Notes on designing an antibody against the RNA polymerase alpha subunit C-terminal domain-containing protein from Bosea

The target is the RNA polymerase alpha subunit C-terminal domain-containing protein from Bosea, and the sequence used may be one domain of it: MPHRLPRVARNVLLHGRYAHVGGRSLKQRGQKLSEIAAAYSLGELLEEPGIGLTRAREIEAWLNLQGLGLRPAVPIAMTASAPANLGG

The starting binder is an antibody Fv, with one heavy-chain and one light-chain variable domain, each numbered sequentially along the chain as shown: VH: EVQLVESGGGLVQPGGSLRLSCAASGFTFSYYPMNWVRQAPGKGLEWVSYIFRSGGVAYYADSVKGRFTISRDNAKNSLYLQMNSLRAEDTAVYYCARLNSGGTDGGDWIGFDYWGQGTLVTVSS VL: DIVMTQSPLSLPVTPGEPASISCRSSQSVEDSFGDNYLDWYLQKPGQSPQLLIYLASRRYSGVPDRFSGSGSGTDFTLKISRVEAEDVGVYYCMQRLDDYTFGQGTRLEIK

Predicted starting complex, target first:
């Protein structure tokens, strides 16, 4: 496990979907990379350009070393999420 | 080929309003934060505003905050700057600029790699 | 705000000779990962700015290798090893660690 995020992962977090969680400036975001990363679910990370499953799992592992984790998500397709029409 | 084309500049009186547009082509517009940068005649470059790729978050230089609004329409590949309460010191050529933050491949945060030709805004009575 | 100060403001150069432009920031533009968020741009007469150097020392695609950048923290230098007529224009440094701030520009001229 790297002590720091790979450059590609860091750069995606600094400009991606949740970059604003770290603040307005690049300096502020760089100081809050763990908060930015923790705002993502795994699925959301995979939507970022340059982030495949390997990179996403590296980010997750990096968070885990700090006692943190990605935001959990339950795919709707994997749950019986349409119960209103299940009546007989 | 990457292209950025500004329009909407012109002559306006102090206190007036003007809306600038920037048409983008040759790249996936929604992958890049966009910026406005201005240059007063005979003067240097001054950053004006930044907007996130999604359009949901924007930042402004103090000199324009509260008067200018940056926005984007990713479906139309277009960036906008609404300028209200214009002042003489807002007279400048306004450039739209792409911030290459490595969004297409997660690489280096390269900076302002493409600029439009600029559109002149003159605020005069 | 991080203030960027360039020197000299005017730089007459004989073609074929080297040129050097200094850029100093009021605060460090280096992040905790060691990257210096300092770019150099050239604005040729009548044209829009174009990127030359990013992250203090990285040459942008298509930029001739006679251009090089160096420095870290608060002190940065752009060097042109052999000035050509096409290099005439105004050179700007810009920091992007804390918002975006340009230096005042250095006008390079052929004498």
């Amino acid at each position: 496990m790297p002590h720091r995020l790979p450059r590609v992962a860091r750069n995606v977090l600094l400009h991606g979907r949740y970059a604003h969680v770290g603040g307005r400036s690049l300096k502020q975001r760089g100081q809050k990379l763990s908060e930015i990363a923790a705002a993502y679910s795994l699925g959301e990370l995979l939507e970022e350009p340059g982030i495949g499953l390997t990179r996403a799992r590296e980010i997750e592992a990096w968070l885990n070393l700090q006692g943190l984790g990605l935001r959990p998500a339950v795919p709707i397709a994997m749950t019986a999420s349409a119960p209103a029409n299940l009546g007989g | 080929e990457v292209q950025l084309v500004e329009s909407g500049g012109g002559l306006v009186q102090p206190g007036g309003s003007l809306r600038l547009s920037c048409a983008a082509s040759g790249f996936t517009f929604s992958y890049y934060p966009m910026n406005w940068v201005r240059q007063a005649p005979g003067k240097g470059l001054e950053w004006v505003s930044y907007i996130f790729r999604s359009g949901g978050v924007a930042y402004y230089a103090d000199s324009v905050k509260g008067r200018f609004t940056i926005s984007r329409d990713n479906a139309k590949n277009s960036l906008y700057l609404q300028m209200n309460s214009l002042r003489a010191e807002d007279t400048a050529v306004y450039y739209c600029a792409r911030l290459n933050s490595g969004g297409t491949d997660g690489g280096d945060w390269i900076g302002f790699d493409y600029w439009g030709q600029g559109t002149l805004v003159t605020v005069s009575s | 705000d991080i203030v960027m100060t360039q020197s000299p403001l005017s730089l007459p150069v004989t073609p074929g000779e080297p040129a050097s432009i200094s850029c100093r920031s009021s605060q460090s533009v280096e992040d905790s990962f060691g990257d210096n968020y300092l770019d150099w741009y050239l604005q040729k007469p009548g044209q829009s700015p174009q990127l030359l150097i990013y992250l203090a020392s990285r040459r942008y695609s298509g930029v001739p290798d006679r251009f090089s950048g160096s420095g870290s923290g608060t002190d940065f230098t752009l060097k042109i090893s052999r000035v050509e007529a096409e290099d005439v224009g105004v050179y700007y440094c810009m920091q992007r660690l804390d918002d975006y701030t340009f230096g005042q520009g250095t006008r390079l001229e052929i004498k």

Everything here is computed, not measured: the structures are predicted, and each outcome rests on a prediction model's score for the interface, not on a laboratory assay.

The first round paired heavy-chain S101A + light-chain L97W, made on the starting antibody, which served as the baseline. Heavy-chain Ser101, in CDR-H3, lay against the target's His15 and hydrogen-bonded to it through its own backbone. Light-chain Leu97, in CDR-L3, covered the target's Leu26 and Lys27 and shared backbone hydrogen bonds with both. The interface score of the double mutant was predicted to be likely better than the baseline's, so it became the new baseline. Ala101 still rested on His15, though without the backbone bond. Trp97 kept all of Leu97's contacts, and the neighboring light-chain Asp98 gained a hydrogen bond to the target's Ser25. A plausible reason is the larger aromatic surface over Leu26, but the round does not separate the two mutations.

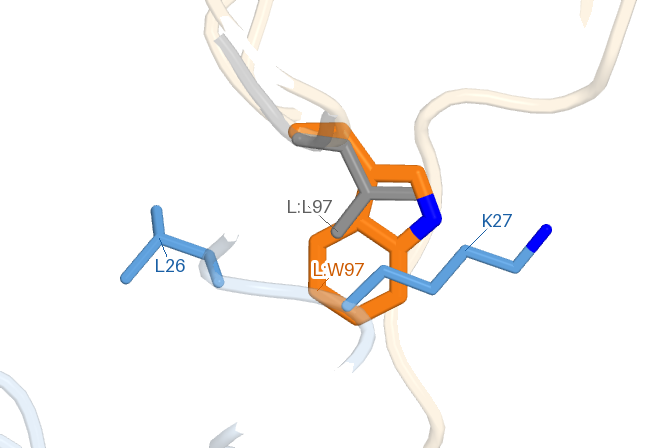
Light-chain L97W, with the old side chain in gray, the new one in orange, and the target's Leu26 and Lys27 in blue. Here and below, any dashes link polar atoms that lie close in one sampled model; some don't hold up in repeat predictions, and the text doesn't count them.

The next round tested heavy-chain F52N + light-chain Y37G. Heavy-chain Phe52, in CDR-H2, sat against the target's Ala19, His20 and Arg29, while light-chain Tyr37, in CDR-L1, covered Leu26. Predicted affinity decreased relative to the baseline, which was kept. Neither Asn52 nor Gly37 held a lasting contact with the target, and heavy-chain Trp109 lost its contact with Asn11. Two aromatic side chains had been removed at once, which probably left the interface with less buried surface; how the cost divides between them is unknown.

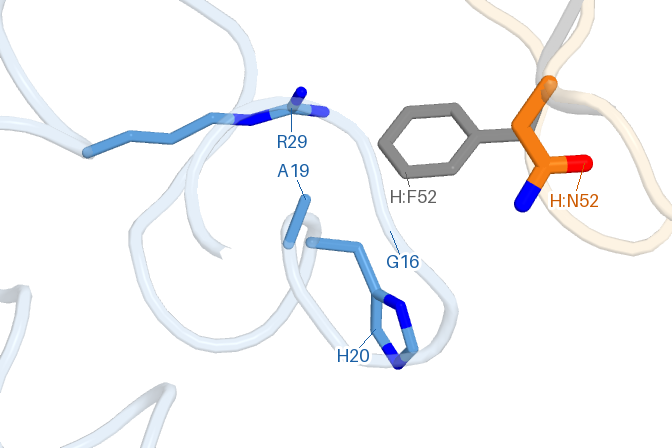
Heavy-chain F52N beside the target's Gly16, Ala19, His20 and Arg29.

Light-chain Y37R was then made alone, replacing the tyrosine that covered the target's Leu26. In silico, the variant's affinity declined relative to the baseline, and the mutation was dropped. Arg37 still lay against Leu26. Elsewhere, heavy-chain Arg53 came to rest on the target's Gly16 and heavy-chain Trp109 gained a hydrogen bond to His15, so the contact list alone does not explain the loss. One likely factor is charge, since this mutation adds a positive side chain opposite a surface already rich in arginine.

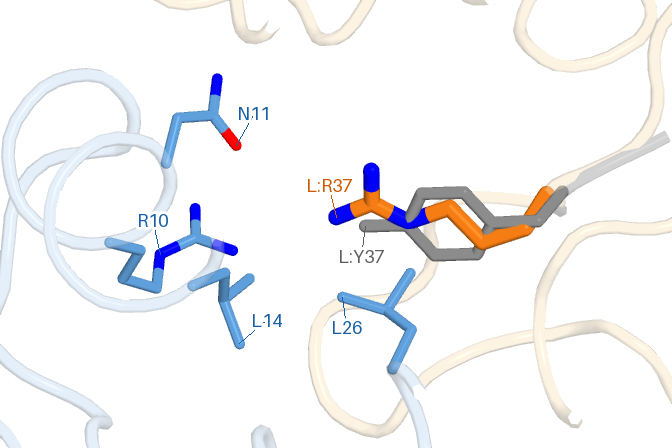
Light-chain Y37R, with the target's Arg10, Asn11, Leu14 and Leu26.

Heavy-chain G103D + light-chain R58F came next. Heavy-chain Gly103, in CDR-H3, made only marginal contact with the target's Pro49 and Gly50. Light-chain Arg58, in CDR-L2, sat near the target's Arg7, two positive charges close together. The interface score was predicted to be likely equal to the baseline's, and the baseline stayed. Asp103 just reached Asn11, Phe58 found no stable partner, and light-chain Asp35 lost its salt bridge with Arg10. Relief of the like-charge pair may have been offset by that loss, but the contacts do not settle it.

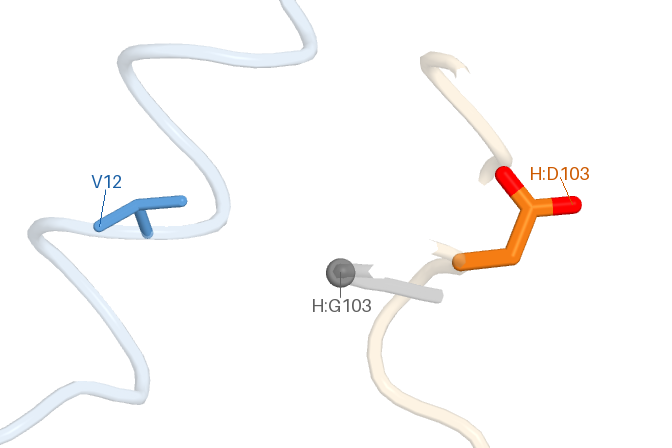
Heavy-chain G103D near the target's Val12.

The following round enlarged two CDR-H2 aromatics with heavy-chain F52W + Y59W. Phe52 covered the target's Ala19, His20 and Arg29, and Tyr59 lay against Arg24. The double mutant's predicted affinity was decreased relative to the baseline, which therefore stood. Trp52 touched His15, Ala19 and Arg29 but no longer His20, while Trp59 reached both Gly23 and Arg24. Heavy-chain Trp109 lost its contacts with Asn11 and Leu14. The added bulk may have disturbed the fit nearby, though the round cannot say which tryptophan mattered more.

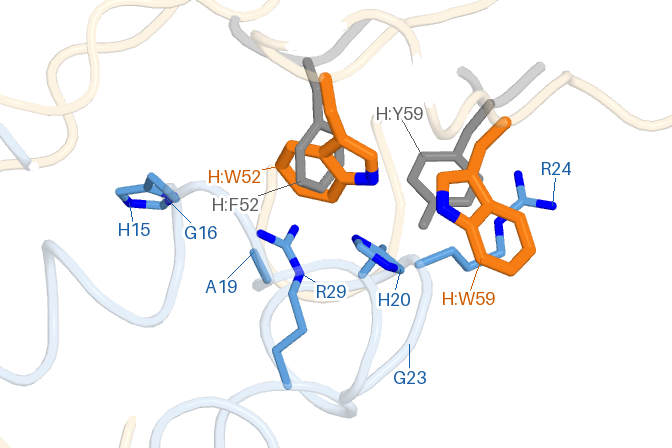
Heavy-chain F52W and Y59W, with the target's His15, Gly16, Ala19, His20, Gly23, Arg24 and Arg29.

Heavy-chain A101H was a single mutation at the CDR-H3 alanine resting on the target's His15. In silico, its affinity was on par with the baseline, which was left unchanged. His101 kept the contact with His15 and added a hydrogen bond to it. A polar bond gained at the surface often replaces one with water, which may be why it brought no predicted benefit.

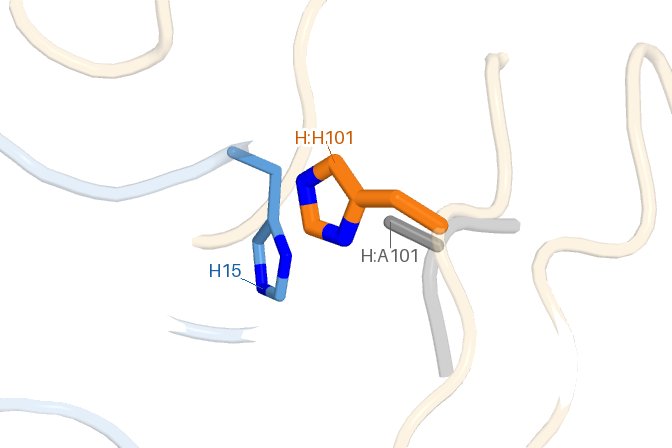
Heavy-chain A101H facing the target's His15.

Two arginines arrived together in heavy-chain Y59R + G103R. Tyr59 lay against the target's Arg24, and Gly103 had only slight contact with Pro49 and Gly50. The interface score was predicted to be likely far worse than the baseline's, and the pair was rejected. The model gave no reliable placement for this variant, so there are no new contacts to interpret. Repulsion is a reasonable suspect, because Arg59 would put a positive charge where Tyr59 had met Arg24, but the share owed to each mutation is unknown.

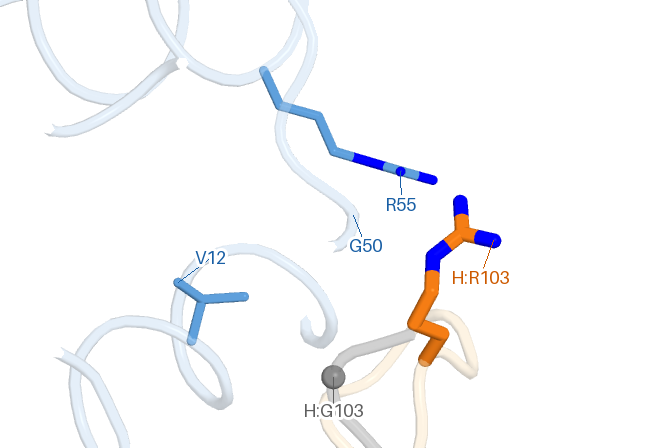
Heavy-chain G103R, with the variant laid onto the earlier design's pose and the target's Val12, Gly50 and Arg55 shown.

Heavy-chain Y50Q + light-chain W97K followed. Heavy-chain Tyr50, in CDR-H2, made slight contact with the target's His15 and Arg29. Light-chain Trp97 covered Leu26 and Lys27 while sharing backbone hydrogen bonds with them. Predicted affinity was strongly decreased relative to the baseline, which was retained. Lys97 kept the backbone bonds but lay only against Lys27, no longer covering Leu26. Gln50 made no lasting contact, and heavy-chain Trp109 lost Asn11 and Leu14. Swapping an aromatic ring for a positive charge beside Lys27 probably hurt, although Y50Q may have contributed.

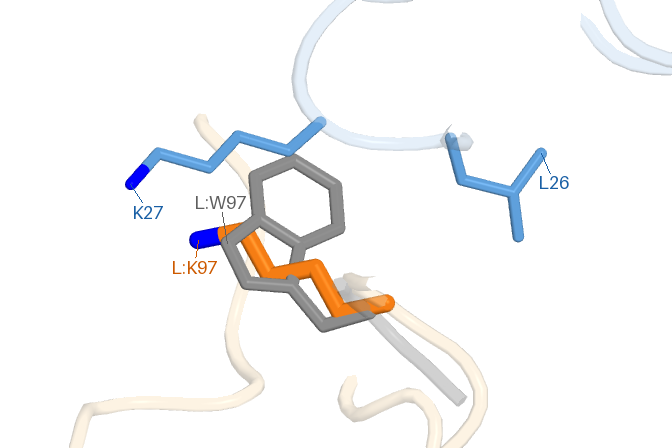
Light-chain W97K over the target's Leu26 and Lys27.

Heavy-chain A101S + light-chain D35H came next. Ala101 rested on the target's His15, and Asp35, in CDR-L1, formed salt bridges with Arg7 and Arg10. In silico, the variant's affinity declined sharply relative to the baseline, and neither mutation was carried forward. Ser101 still touched His15. His35 kept only a hydrogen bond to Arg10, and heavy-chain Trp109 lost Leu14. Removing a negative charge that had faced two arginines is the likelier cause, but serine was not tested separately.

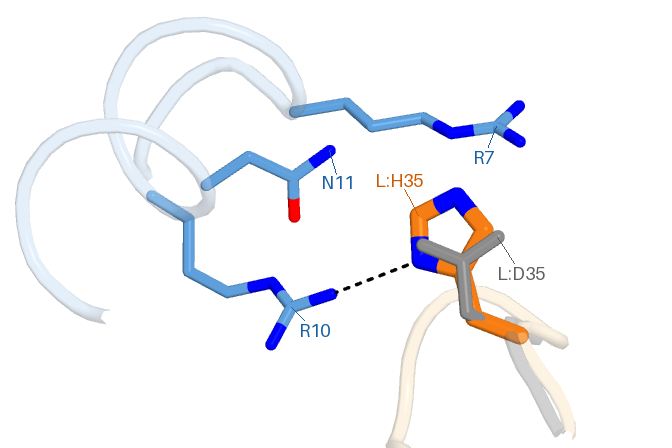
Light-chain D35H, with the old binder laid onto the new pose and the target's Arg7, Arg10 and Asn11 shown.

The next pair was heavy-chain G102L + light-chain F33Y. Heavy-chain Gly102, in CDR-H3, had no stable contact with the target, while light-chain Phe33, in CDR-L1, lay against Arg4 and Arg10. The interface score was predicted to be likely better than the baseline's, and the double mutant became the new baseline. Leu102 now covered the target's Pro49. Tyr33 touched Arg4, Arg7 and Arg10, and its side chain hydrogen-bonded to the backbone of Leu5. Light-chain Arg58 no longer sat close to Arg7. Added nonpolar contact and a new polar bond could both have helped; the round does not rank them.

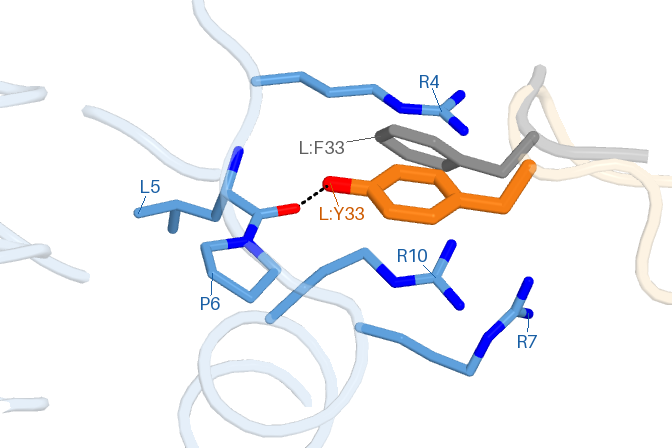
Light-chain F33Y, with the target's Arg4, Leu5, Pro6, Arg7 and Arg10.

Heavy-chain Y59F removed only a hydroxyl group from the CDR-H2 tyrosine lying against the target's Arg24. Its predicted affinity matched the baseline, which stayed in place. Phe59 kept the contact with Arg24, while light-chain Asp35 lost its salt bridge with Arg10. The aromatic ring, not the hydroxyl, therefore seems to be what matters at this position.

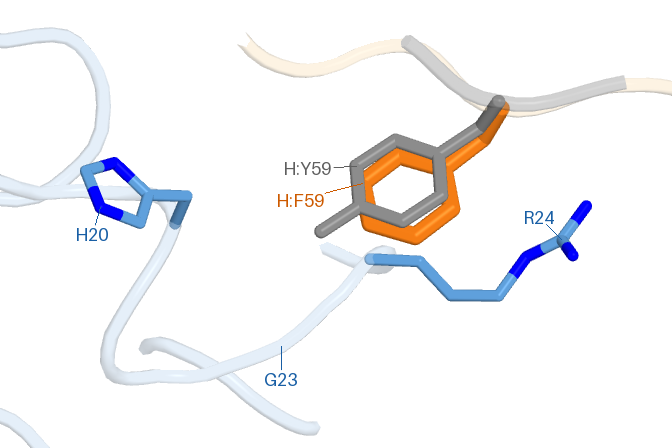
Heavy-chain Y59F beside the target's His20, Gly23 and Arg24.

Heavy-chain V57S + light-chain D99Y was then tried. Heavy-chain Val57, in CDR-H2, lay against the target's His20, and light-chain Asp99, in CDR-L3, formed a salt bridge with Arg24. In silico, affinity declined relative to the baseline, so both mutations were discarded. Ser57 still touched His20. Tyr99 lay against Arg24 and hydrogen-bonded to it, and the side chain of heavy-chain Tyr59 bonded to the backbone of Gly23. However, heavy-chain Tyr60 lost its backbone hydrogen bond to Arg24. Losing the negative charge opposite Arg24 probably outweighed the new contacts, with some doubt because V57S came along.

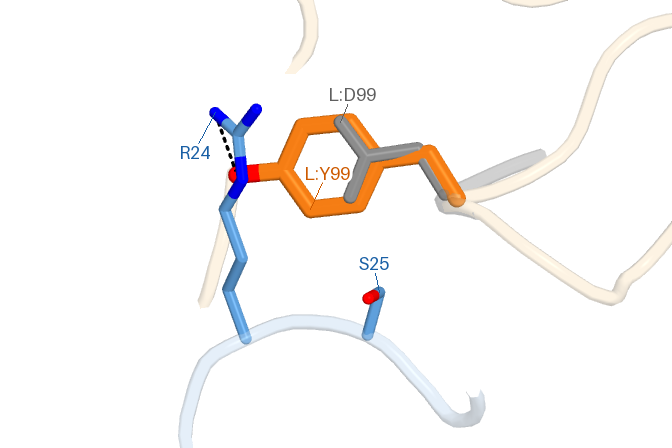
Light-chain D99Y near the target's Arg24 and Ser25.

Heavy-chain W109D was made alone. Trp109, in CDR-H3, covered the target's His15 and Leu26. The variant's interface score was predicted to be likely better than the baseline's, and it became the new baseline. Asp109 still touched His15 and now hydrogen-bonded to it, while contact with Leu26 was lost, as was light-chain Asp98's bond to Ser25. A negative charge probably suits this positively charged surface better than the large ring did.

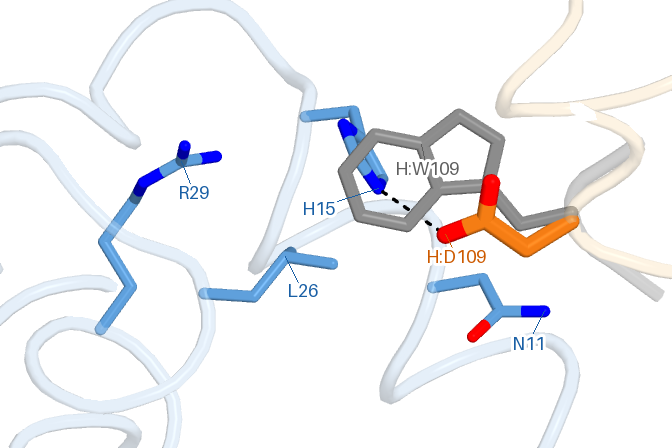
Heavy-chain W109D, with the target's Asn11, His15, Leu26 and Arg29.

Heavy-chain R53K + G106D followed. Arg53, in CDR-H2, formed a salt bridge with the target's Glu48, and Gly106, in CDR-H3, only grazed Val8. Predicted affinity matched the baseline, which was kept. Lys53 preserved the salt bridge and also touched Gly16, while Asp106 made slight contact with Arg7 and Val8. Heavy-chain Ala101 and Leu102 gained backbone hydrogen bonds to Asn11, and Asp108 gained a salt bridge with Arg7. Why these extras brought no gain is not clear from the contacts.

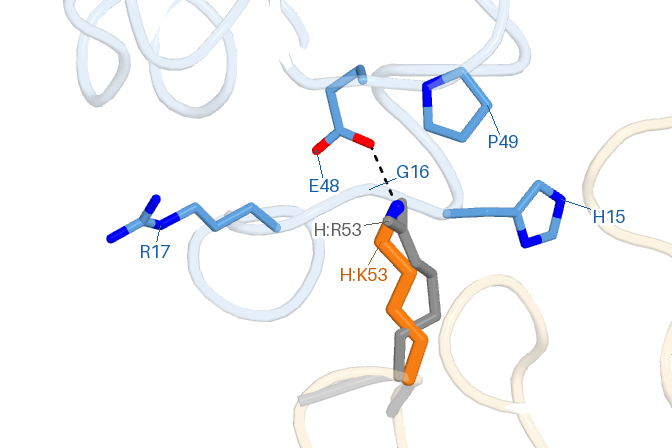
Heavy-chain R53K, with the target's His15, Gly16, Arg17, Glu48 and Pro49.

Heavy-chain G106D was also tested with light-chain S32D. Gly106 again only grazed the target's Val8, and Ser32, in CDR-L1, hydrogen-bonded to Arg4 through its backbone. In silico, affinity was on par with the baseline, and neither mutation was adopted. Asp106 added nothing of note. Asp32 kept the backbone bond and gained a salt bridge with Arg10, and light-chain Asp99 also came to lie against Arg24. Arg10 already had an acidic partner in light-chain Asp31, so another may have been redundant.

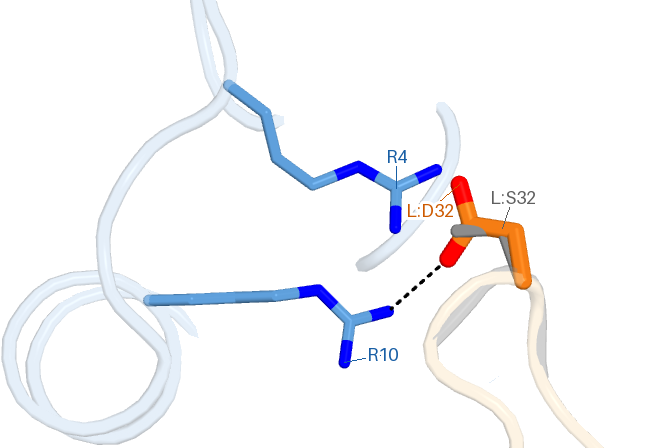
Light-chain S32D, with the target's Arg4 and Arg10.

The overall best design was therefore the W109D variant, which carries heavy-chain S101A, G102L and W109D with light-chain F33Y and L97W, and is predicted to be far better than the starting antibody: VH: EVQLVESGGGLVQPGGSLRLSCAASGFTFSYYPMNWVRQAPGKGLEWVSYIFRSGGVAYYADSVKGRFTISRDNAKNSLYLQMNSLRAEDTAVYYCARLNALGTDGGDDIGFDYWGQGTLVTVSS VL: DIVMTQSPLSLPVTPGEPASISCRSSQSVEDSYGDNYLDWYLQKPGQSPQLLIYLASRRYSGVPDRFSGSGSGTDFTLKISRVEAEDVGVYYCMQRWDDYTFGQGTRLEIK

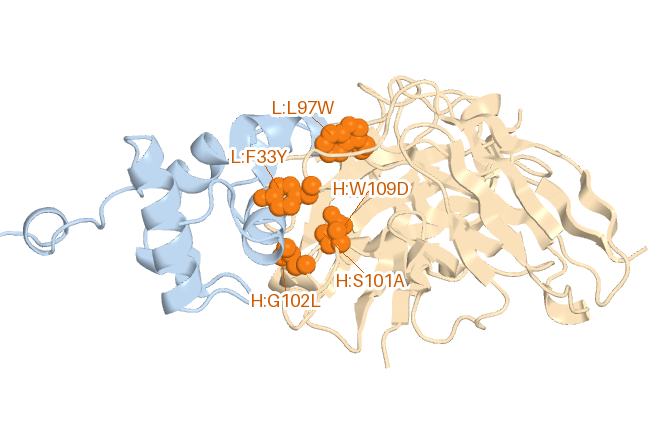
The whole final complex, with the target in pale blue, the binder in pale orange, and the side chains that differ from the start as orange spheres.

Taken together, the predictions favor a binder that answers this target's arginines with acids and aromatics. On the light chain, Asp31, Asp35 and Asp99 pair with Arg10, Arg7 and Arg24. Replacing Asp35 or Asp99 accompanied a loss, though each time with a second mutation present. More acid is not always better: Asp32 brought no predicted gain, whereas Asp109 on the heavy chain, tested alone, did.

Aromatic side chains are favored at light-chain 33, 37 and 97, over Arg4, Arg10 and Leu26. Tyr37 has the firmest support, since arginine there was worse by itself; the cases for Tyr33 and Trp97 rest on paired mutations. In CDR-H2, heavy-chain position 59 needs a ring against Arg24, and phenylalanine serves as well as tyrosine. Phe52 suits the patch formed by Ala19, His20 and Arg29; both asparagine and tryptophan there appeared in weaker pairs.

Heavy-chain position 101 tolerates alanine or histidine against His15, and Leu102 adds nonpolar contact in the best design. Position 53 should stay positive, as arginine or lysine, to meet Glu48.

Elsewhere, avoid new positive charge: arginine at light-chain 37 was unfavorable alone, and the pairs that brought arginine to heavy-chain 59 and 103 or lysine to light-chain 97 were predicted to be far worse. Avoid, too, judging a design by its number of contacts, since several variants gained contacts without any predicted improvement.